Bile acid 7-alpha dehydratase minibinder: what each mutation did at the interface

The binder covers a mostly greasy face of the target, bile acid 7-alpha dehydratase, a bacterial enzyme that works on bile acids. That face combines a strand, a helix rich in nonpolar side chains and a pocket lined with aromatic rings, with several basic residues around them. The binder is a 64-residue minibinder. All of this is computational: the structures were predicted, and binding effects were judged in silico from the score a model gave each interface, with nothing measured in a lab.

Target sequence: MAFDLEAAEQIRQQKAKYCRYVDTKQFDAWEGIFKPDAKITFYNLDNSVMAEFNSIAELSAMSRRLFANAQTIHQTHNSEIEFKSATEATAIWSMEDWHIYAAKDGNPSKTMHGYGFYHEKWERINNDWRLARLELRRNILTYT
Starting binder sequence: MSKNMRLGRVTFEGEEYIAFVFLEDGELKVDLYDVDDPDAPDPLETLTDDDAVDEVREQFSPIV

Predicted complex (target, then binder):
């Protein structure tokens, strides 16, 4: 099966929107990147599960609260996309993120800086690519 | 099913738990379970106060 360059570009555009929507707090649009029942898992540096979500609705509810007083930036690079069929792909991204949480209740501002990899499954539904599985595994995570 | 969002080990008031976050009537709540028995029928405690929920939730800042 030949590599589908147009589908790969569509997936790259969707991942770019993932980053921009969450970082600009466009949570309704961000949810639209996912299948509703997407499986989402975040890992600790020691590879234990930090958090897992069986739907984007729960992840979005938590993210809206978490980021209400934060500035975030997520950047992805070096995509490696593999097509399992015309409607199914996996992707690996290098990523970096910064989160800056505002000072609150006498506590100073807190900054989080991470580097790692997203591991993803994408599915094409009615000519739209949607995220079906997302894993984030950071190699480097610092707080200041 | 109220266990749609599992958090790993969390610390709350100096003790470790397994936490589950859920929505009830549009509000986030947290069920705390014994780290050795997260499948128990009832949680050890349900956190409903916003500051308590935020204390647990903030431990998972590196999500997204």
């Amino acid at each position: 099966m030949a590599f589908d360059l147009e589908a790969a570009e569509q997936i790259r555009q969707q991942k770019a929107k993932y980053c921009r929507y969450v970082d600009t707090k466009q949570f309704d649009a961000w949810e639209g990147i996912f299948k509703p029942d997407a499986k989402i898992t975040f890992y600790n540096l020691d590879n234990s599960v930090m958090a897992e979500f069986n739907s984007i609705a729960e992840l979005s509810a938590m993210s809206r609260r978490l980021f209400a007083n934060a500035q975030t930036i997520h950047q992805t690079h070096n995509s490696e996309i593999e097509f399992k069929s015309a409607t199914e792909a996996t992707a690996i991204w290098s990523m970096e993120d910064w989160h800056i949480y505002a000072a609150k209740d006498g506590n100073p501002s807190k900054t989080m800086h991470g580097y790692g990899f997203y591991h993803e499954k994408w599915e094409r539904i009615n000519n739209d690519w949607r995220l079906a599985r997302l894993e984030l595994r950071r190699n480097i995570l610092t707080y200041t | 099913m109220s266990k749609n969002m599992r958090l790993g080990r969390v610390t709350f008031e100096g003790e470790e738990y397994i936490a589950f976050v859920f929505l009830e009537d549009g509000e986030l709540k947290v069920d705390l379970y014994d780290v050795d028995d997260p499948d128990a029928p009832d949680p050890l405690e349900t956190l409903t106060d916003d500051d308590a929920v935020d204390e647990v939730r903030e431990q998972f800042s590196p999500i997204v």

On the target, the strand runs through Met50, Ala51, Glu52 and Phe53, and the helix carries Ala61, Met62, Arg65, Leu66 and Phe67. Val22, Trp30, Phe67, His74 and Tyr118 line the pocket. Arg65, Lys104, Lys110 and Arg138 supply positive charge. The starting binder had no reliable predicted pose, so it served as the first template without a contact map to read.

1. The first mutant combined Asn4 to Gln, in a loop near the binder's start, with Leu28 to Arg, on its third strand. Binding affinity following the two mutations was predicted to turn out lower, and the template stayed. Neither the template nor the mutant had a trustworthy pose, so no contact explains the result. One possible reason is that Arg28 put a charge where a greasy side chain had been.

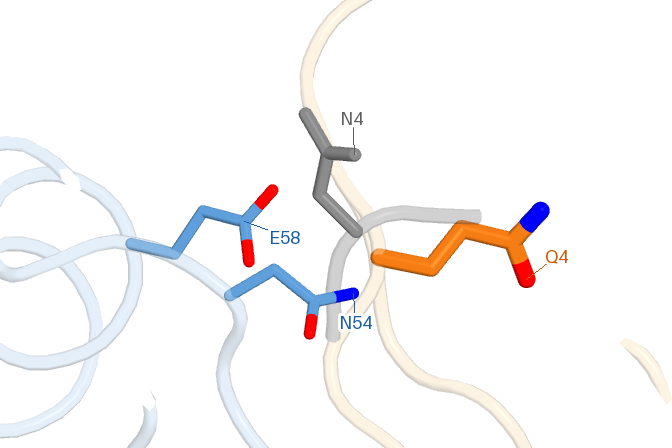
Close-up of the binder's Asn4 to Gln, with the old side chain in gray, the new one in orange and the target's Asn54 and Glu58 in blue. Here and below, any dashes link polar atoms that lie close in one sampled model; the discussion ignores those that don't recur across predictions.

2. This mutant carried Leu28 to Gly on the third strand, Glu58 to Asp on the helix and Pro62 to Arg in the C-terminal loop. Compared with the template, the trio was predicted to reduce affinity for the target, so the template was kept. Again there was no dependable pose on either side. Gly28 has no side chain to offer a greasy surface, which may have hurt, but the three mutations can't be separated.

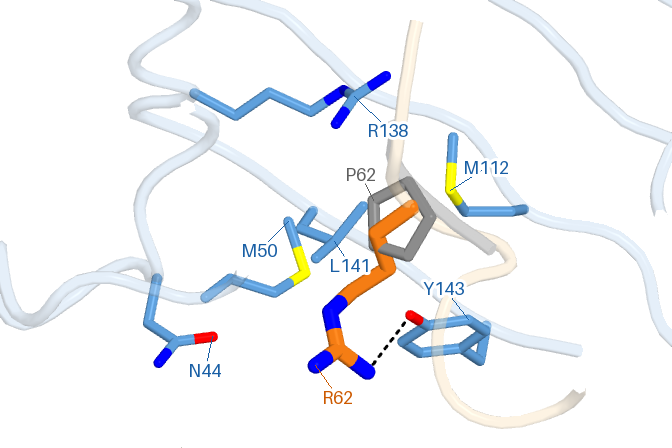
Close-up of the binder's Pro62 to Arg, with the target's Asn44, Met50, Met112, Arg138, Leu141 and Tyr143.

3. Next came Asn4 to Ser near the start of the chain and Ile63 to Asp, next to last in the binder. The predicted affinity of this mutant, set against the template, came out behind, and the template did not change. With no confident placement, contacts were no help. Asp63 replaced a nonpolar side chain with a negative charge, a plausible cost against a greasy face.

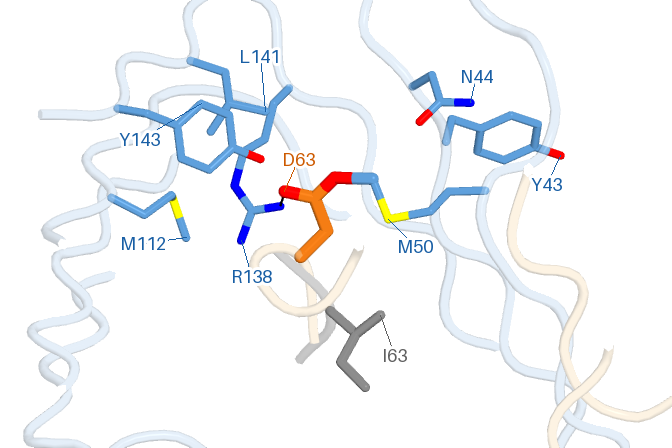
Close-up of the binder's Ile63 to Asp, with the target's Tyr43, Asn44, Met50, Met112, Arg138, Leu141 and Tyr143.

4. This mutant paired Glu13 to Asp, in a loop, with Arg57 to His, on the helix. Binding affinity following the pair was predicted to turn out higher, and the mutant became the new template. A readable pose now appeared. His57 packed against the target's Met62, while Asp13 made no lasting contact with the target. The flat His ring may suit Met62 better than a long charged Arg, though the pair was never split.

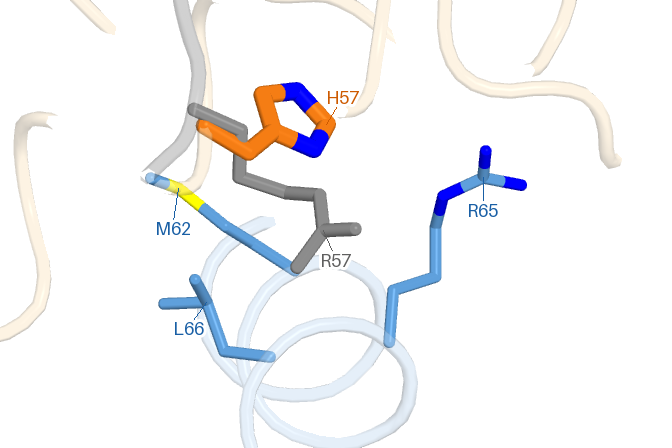
Close-up of the binder's Arg57 to His, with the target's Met62, Arg65 and Leu66.

5. Asp54 to Ala, on the helix, was combined with Ile63 to Arg, in the C-terminal loop. Compared with the template, the double mutant was predicted to reduce affinity for the target by a large margin, and it was dropped. In the template, Asp54 formed a salt bridge with the target's Arg65, and Ile63 nestled among Phe42, Met62 and Leu66. The mutant had no confident pose. Losing a negative charge and placing a positive one in a greasy spot could both have contributed.

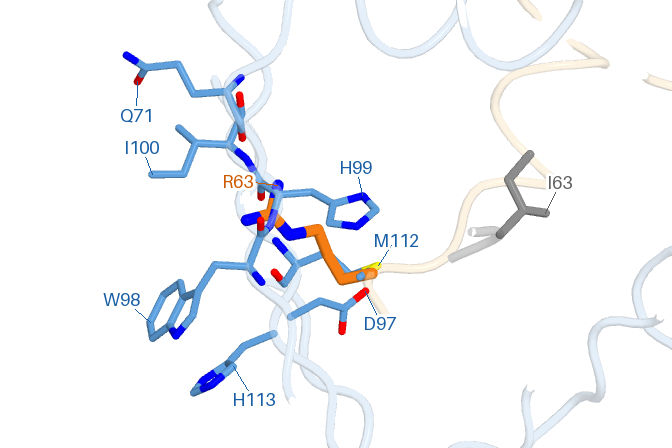
Close-up of the binder's Ile63 to Arg, with the mutant laid onto the template's pose and the target's Gln71, Asp97, Trp98, His99, Ile100, Met112 and His113 drawn.

6. Three mutations came together here: Phe22 to Tyr on the second strand, Glu55 to Phe on the helix and Phe60 to Lys in the loop after it. The predicted affinity of this mutant, set against the template, came out far ahead, and it became the new template. The whole pose shifted. Phe60 had sat on the target's Met50 and Met62, whereas Lys60 lay against Tyr143. Tyr22 only grazed Met62, and Phe55 had no steady contact. Asn4 now paired with Glu52 through the backbone and reached Phe53, while Met5 lost Phe53 and Glu58 and Arg6 lost its pairing with Glu52. The gain may come from the new placement as a whole, and no single mutation can claim it.

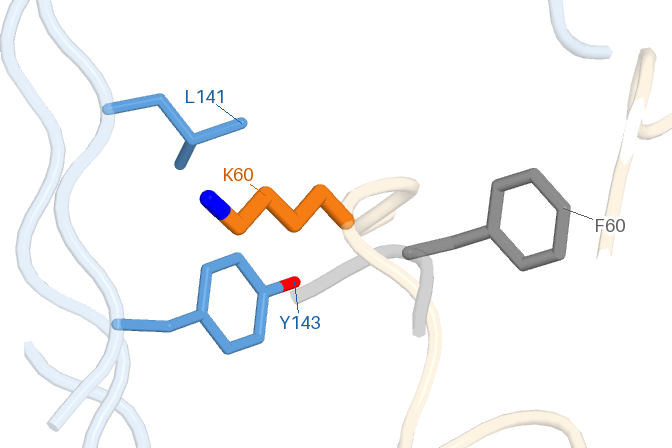
Close-up of the binder's Phe60 to Lys, with the template binder laid onto the mutant's pose and the target's Leu141 and Tyr143 drawn.

7. Arg6 to Met, on the first strand, was joined by Leu23 to Phe, on the second. Binding affinity following these mutations was predicted to turn out much lower, so the template stayed. There, Arg6 had paired with the target's Met50 through the backbone, and Leu23 had sat on Ala61 and Met62. The mutant lost its confident pose altogether. The larger Phe ring may have been too bulky for Leu23's place, but Met6 changed at the same time.

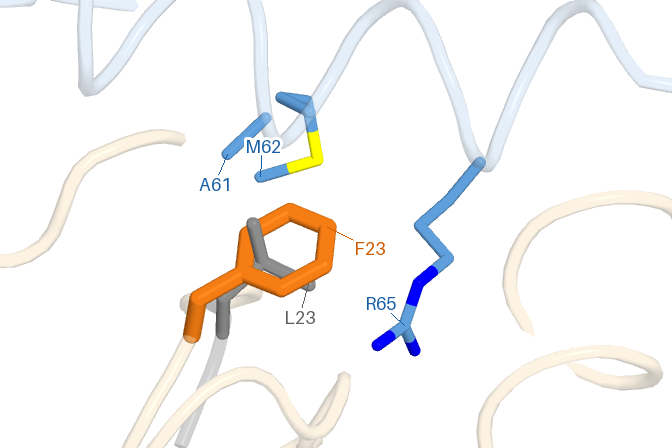
Close-up of the binder's Leu23 to Phe, with the target's Ala61, Met62 and Arg65.

8. Val64 to Ile, at the binder's last residue, was tested alone. Compared with the template, it was predicted to reduce affinity for the target, and the template was retained. Val64 filled the pocket formed by Val22, Trp30 and Phe67, with a backbone hydrogen bond to Tyr118. Ile64 kept all of that and added His74, so the contact list does not account for the loss. The extra carbon may simply have been a tight fit.

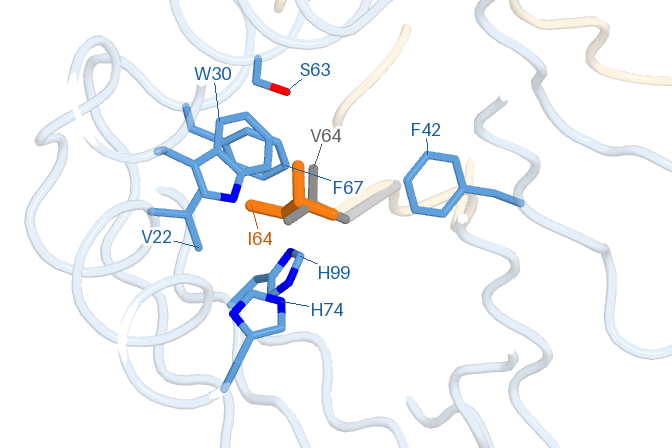
Close-up of the binder's Val64 to Ile, with the target's Val22, Trp30, Phe42, Ser63, Phe67, His74 and His99.

9. This mutant held Arg6 to Leu on the first strand, Asp50 to Ala at the start of the helix and Ile63 to Leu near the C-terminus. Its predicted affinity, set against the template, came out behind, and it was not carried forward. Leu6 kept the backbone pairing with Met50, and Leu63 touched even more of the target than Ile63 had, adding Phe53 and a backbone hydrogen bond to Arg138. Asp50, however, had bridged Arg65 and Lys104, and Ala50 merely brushed them. That lost charge pairing is a likely contributor, though not a proven one.

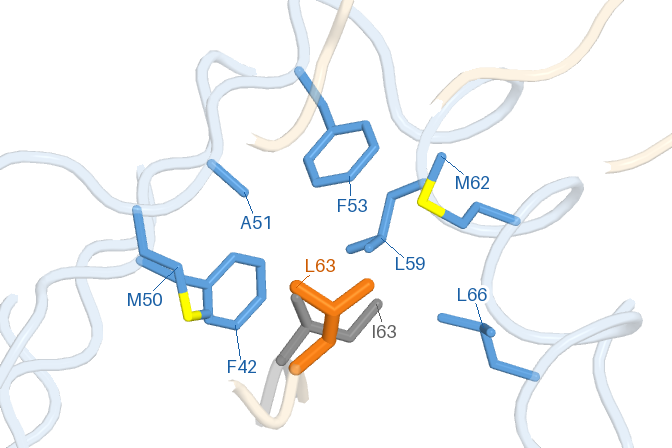
Close-up of the binder's Ile63 to Leu, with the target's Phe42, Met50, Ala51, Phe53, Leu59, Met62 and Leu66.

10. Asn4 to Gln returned, this time alongside Pro62 to Leu in the C-terminal loop. Binding affinity following the pair was predicted to turn out about unchanged, so the template stayed. Gln4 kept the backbone pairing with Glu52 and the contacts with Phe53 and Met62, but lost the side-chain hydrogen bonds to Glu52's backbone and to Glu58. Leu62 held Met112, Arg138 and Leu141 and added His99, while Lys60 gained contact with Leu141. The losses and gains may have roughly cancelled.

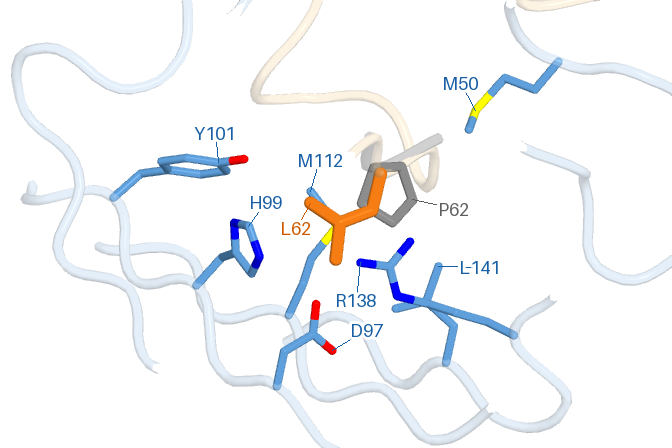
Close-up of the binder's Pro62 to Leu, with the target's Met50, Asp97, His99, Tyr101, Met112, Arg138 and Leu141.

11. Ser2 to Arg, in the loop at the binder's N-terminus, was a single mutation. Compared with the template, it was predicted to leave affinity for the target about as it was, and the template was kept. Ser2 had only grazed the target's Glu58, and Arg2 formed a salt bridge with it. The new charge pair brought no clear predicted benefit, perhaps because both groups had to give up some water to meet.

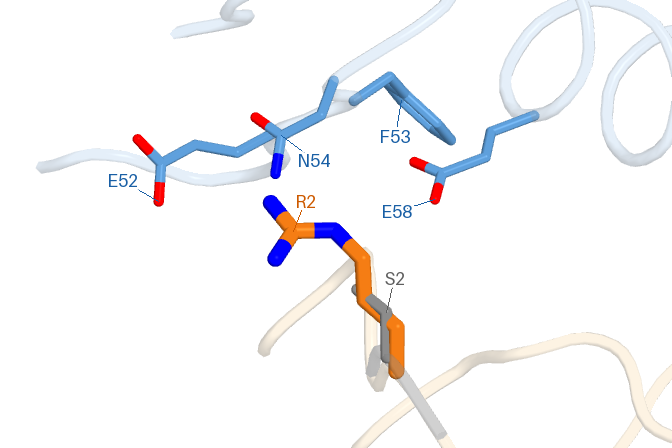
Close-up of the binder's Ser2 to Arg, with the target's Glu52, Phe53, Asn54 and Glu58.

12. Val64 to Ala took the last residue in the smaller direction, again alone. The mutant's predicted affinity, set against the template, came out behind, and the template held. Ala64 gained backbone hydrogen bonds to Tyr18 and His74 and kept the one to Tyr118, along with contact with Trp30 and Phe67. It lost Val22, and the neighboring Ile63 lost Phe67. The small methyl group probably left the greasy pocket underfilled.

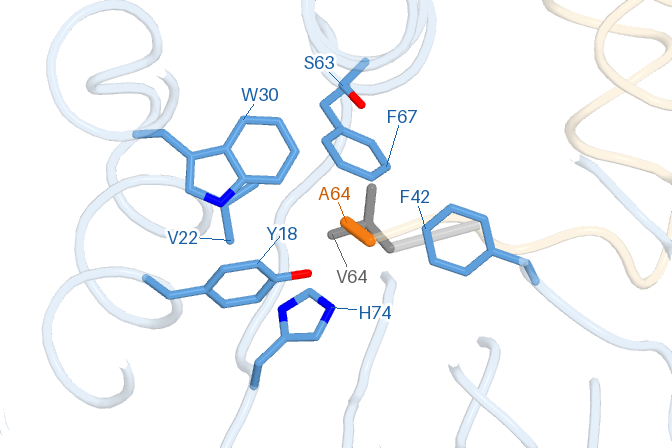
Close-up of the binder's Val64 to Ala, with the target's Tyr18, Val22, Trp30, Phe42, Ser63, Phe67 and His74.

13. Arg6 to Ser, on the first strand, was paired with Glu58 to Trp, near the end of the helix. Binding affinity following the two mutations was predicted to turn out lower, and the template remained. Ser6 kept the backbone pairing with Met50. Trp58 covered more of the target than Glu58, adding Asn107 and Pro108 to Lys110. Extra area evidently did not compensate, and one possible reason is the loss of a negative charge beside the positive Lys110.

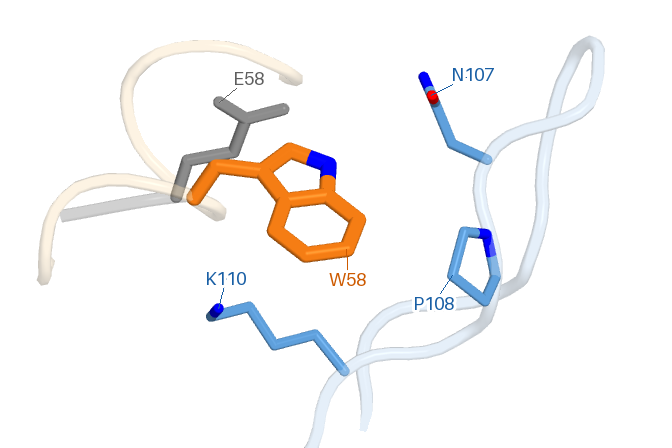
Close-up of the binder's Glu58 to Trp, with the target's Asn107, Pro108 and Lys110.

14. This mutant changed three residues near the C-terminus: Gln59 to Asn, Lys60 to Ile and Ile63 to Val. Compared with the template, it was predicted to reduce affinity for the target, so it was set aside. Gln59's backbone hydrogen bond to Tyr143 was gone, though Ile60 made one instead and moved its side chain onto Tyr101. Val63 kept Phe42 and Phe67 but lost Met62 and Leu66, perhaps because it is shorter than Ile. Elsewhere, Asp49 lost its salt bridge with Arg65, and Asn4 and Leu28 both came away from Met62.

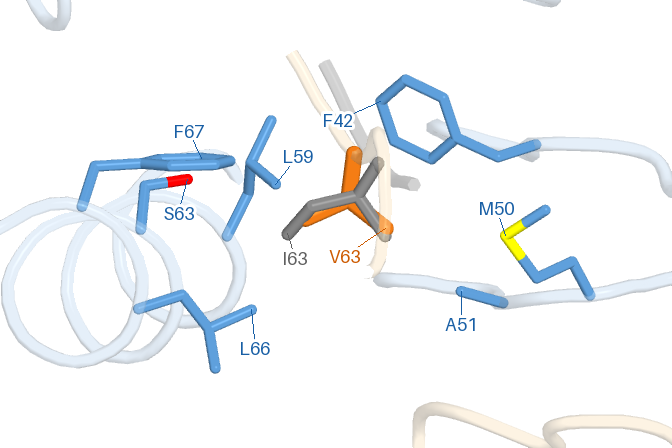
Close-up of the binder's Ile63 to Val, with the target's Phe42, Met50, Ala51, Leu59, Ser63, Leu66 and Phe67.

15. Asp13 to Glu, His57 to Arg and Lys60 to Phe together restored the starting residues at three positions. The predicted affinity of this mutant, set against the template, came out behind, and the template stayed. Position 13 had no steady contact either way. Arg57 kept Tyr101 and reached the backbone of Ala102, Asn107 and Pro108, but gave up His57's hydrogen bond to the backbone of Leu66. Phe60 moved from Tyr143 to Met112. The salt bridges from Asp49 to Arg65 and from Asp50 to Lys104 also disappeared, which may explain part of the drop.

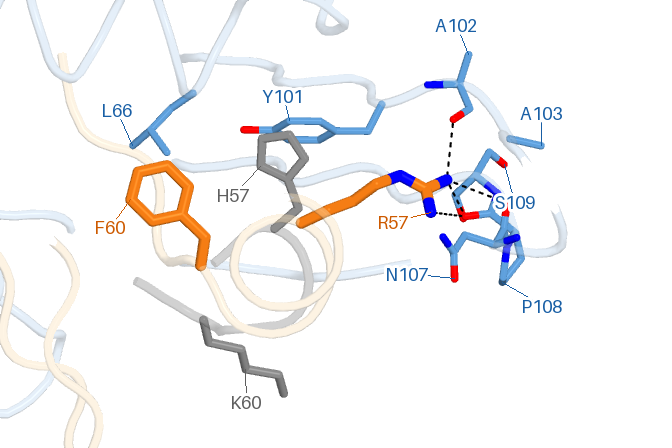
Close-up of the binder's His57 to Arg and Lys60 to Phe, with the target's Leu66, Tyr101, Ala102, Ala103, Asn107, Pro108 and Ser109.

16. Arg6 to Tyr, on the first strand, came with Asp49 to Trp, in the loop just before the helix. Binding affinity following this pair was predicted to turn out much lower, and the template was kept. Tyr6 preserved the backbone pairing with Met50. Asp49 had formed a salt bridge with Arg65, which Trp49 scarcely met. Met5 also lost Met62, and Pro62 lost Arg138. Swapping an acid for a neutral ring next to Arg65 is a reasonable suspect, but Tyr6 may share the blame.

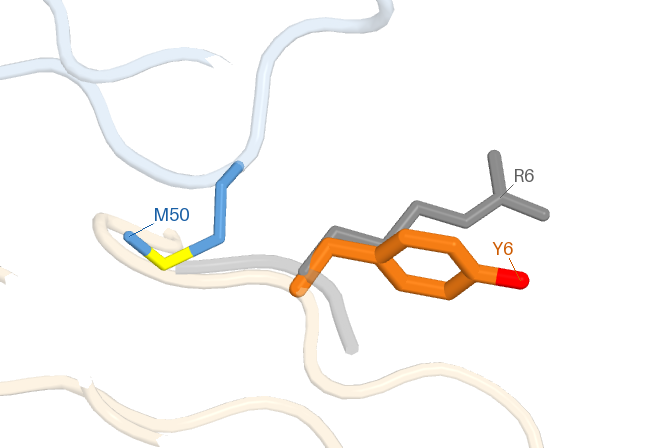
Close-up of the binder's Arg6 to Tyr, with the target's Met50.

17. Val21 to Ala, on the second strand, was made alone. Compared with the template, it was predicted to enhance affinity for the target by a large margin, and it became the new template. Position 21 itself explains little, since both Val and Ala only skimmed Met62. The changes were elsewhere: Arg6 formed a salt bridge with Glu52, His57 reached Leu66 and Pro62 reached Met50, while Asn4 and Ile63 let go of Met62. The smaller side chain may have let the surrounding contacts settle differently.

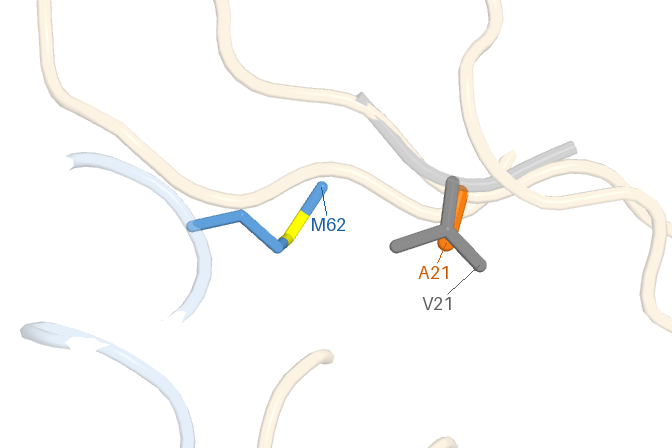
Close-up of the binder's Val21 to Ala, with the target's Met62.

18. Met5 to Tyr, on the first strand, was also a single mutation. The mutant's predicted affinity, set against the template, came out about even, so the template was not replaced. Tyr5 kept Met5's contacts with Ala51 and Met62 and added Met50. In exchange, Asn4 lost Phe53 and its hydrogen bond to Glu58, and Pro62 lost Met50. The larger ring's extra contact was probably offset by those losses.

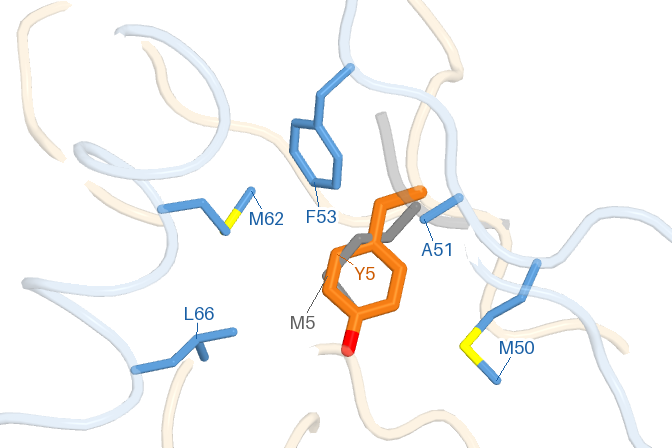
Close-up of the binder's Met5 to Tyr, with the target's Met50, Ala51, Phe53, Met62 and Leu66.

The best design overall was the Val21 to Ala mutant, predicted to bind far better than the starting binder. It differed from the start by Glu13 to Asp, Val21 to Ala, Phe22 to Tyr, Glu55 to Phe, Arg57 to His and Phe60 to Lys, and its predicted pose was confident.

Final binder sequence: MSKNMRLGRVTFDGEEYIAFAYLEDGELKVDLYDVDDPDAPDPLETLTDDDAVDFVHEQKSPIV

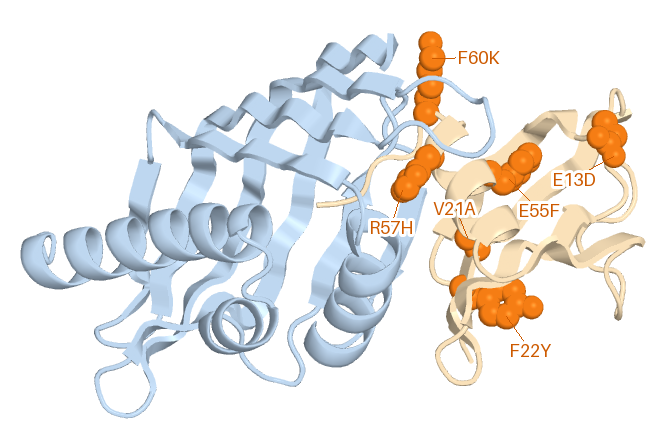
The whole final complex, with the target in pale blue, the binder in pale orange and the side chains that differ from the start as orange spheres.

What this target wants from a binder, as far as the predictions go, is a greasy core with acids placed around it. The clearest position is 64, where single mutations went both ways. Val was favored over the larger Ile and the smaller Ala in the pocket of Val22, Trp30 and Phe67. Next door, Ile63 was favored, since mutants with Asp, Arg, Leu or Val there all fell behind, though always with other mutations present. Position 62 seemed to accept Pro or Leu. Leu23 and Leu28 supplied nonpolar contact with Met62, and no mutant that replaced either one did better.

On the helix side, the predictions favored keeping Asp49, Asp50 and Asp54 facing Arg65 and Lys104. Every mutant that lost one of these acids fell behind, but each carried another mutation too. His57 and Lys60 looked better than the residues they replaced, again only as part of groups. Trp58 gained contact without a predicted gain in affinity.

Along the first strand, backbone pairing with Met50 and Glu52 did much of the work. Met, Leu, Ser and Tyr at position 6 all appeared in weaker mutants, so Arg is the safer choice, although the last three kept the pairing with Met50. Position 5 took Met or Tyr equally well. Ala21 had the cleanest support of any gain, as a single mutation with a large predicted benefit, even though it hardly touched the target.

The things to avoid are charges in the greasy C-terminal contacts, neutral replacements for the acids near Arg65 and Lys104, and added bulk for its own sake. More contacts did not reliably mean better predicted binding here.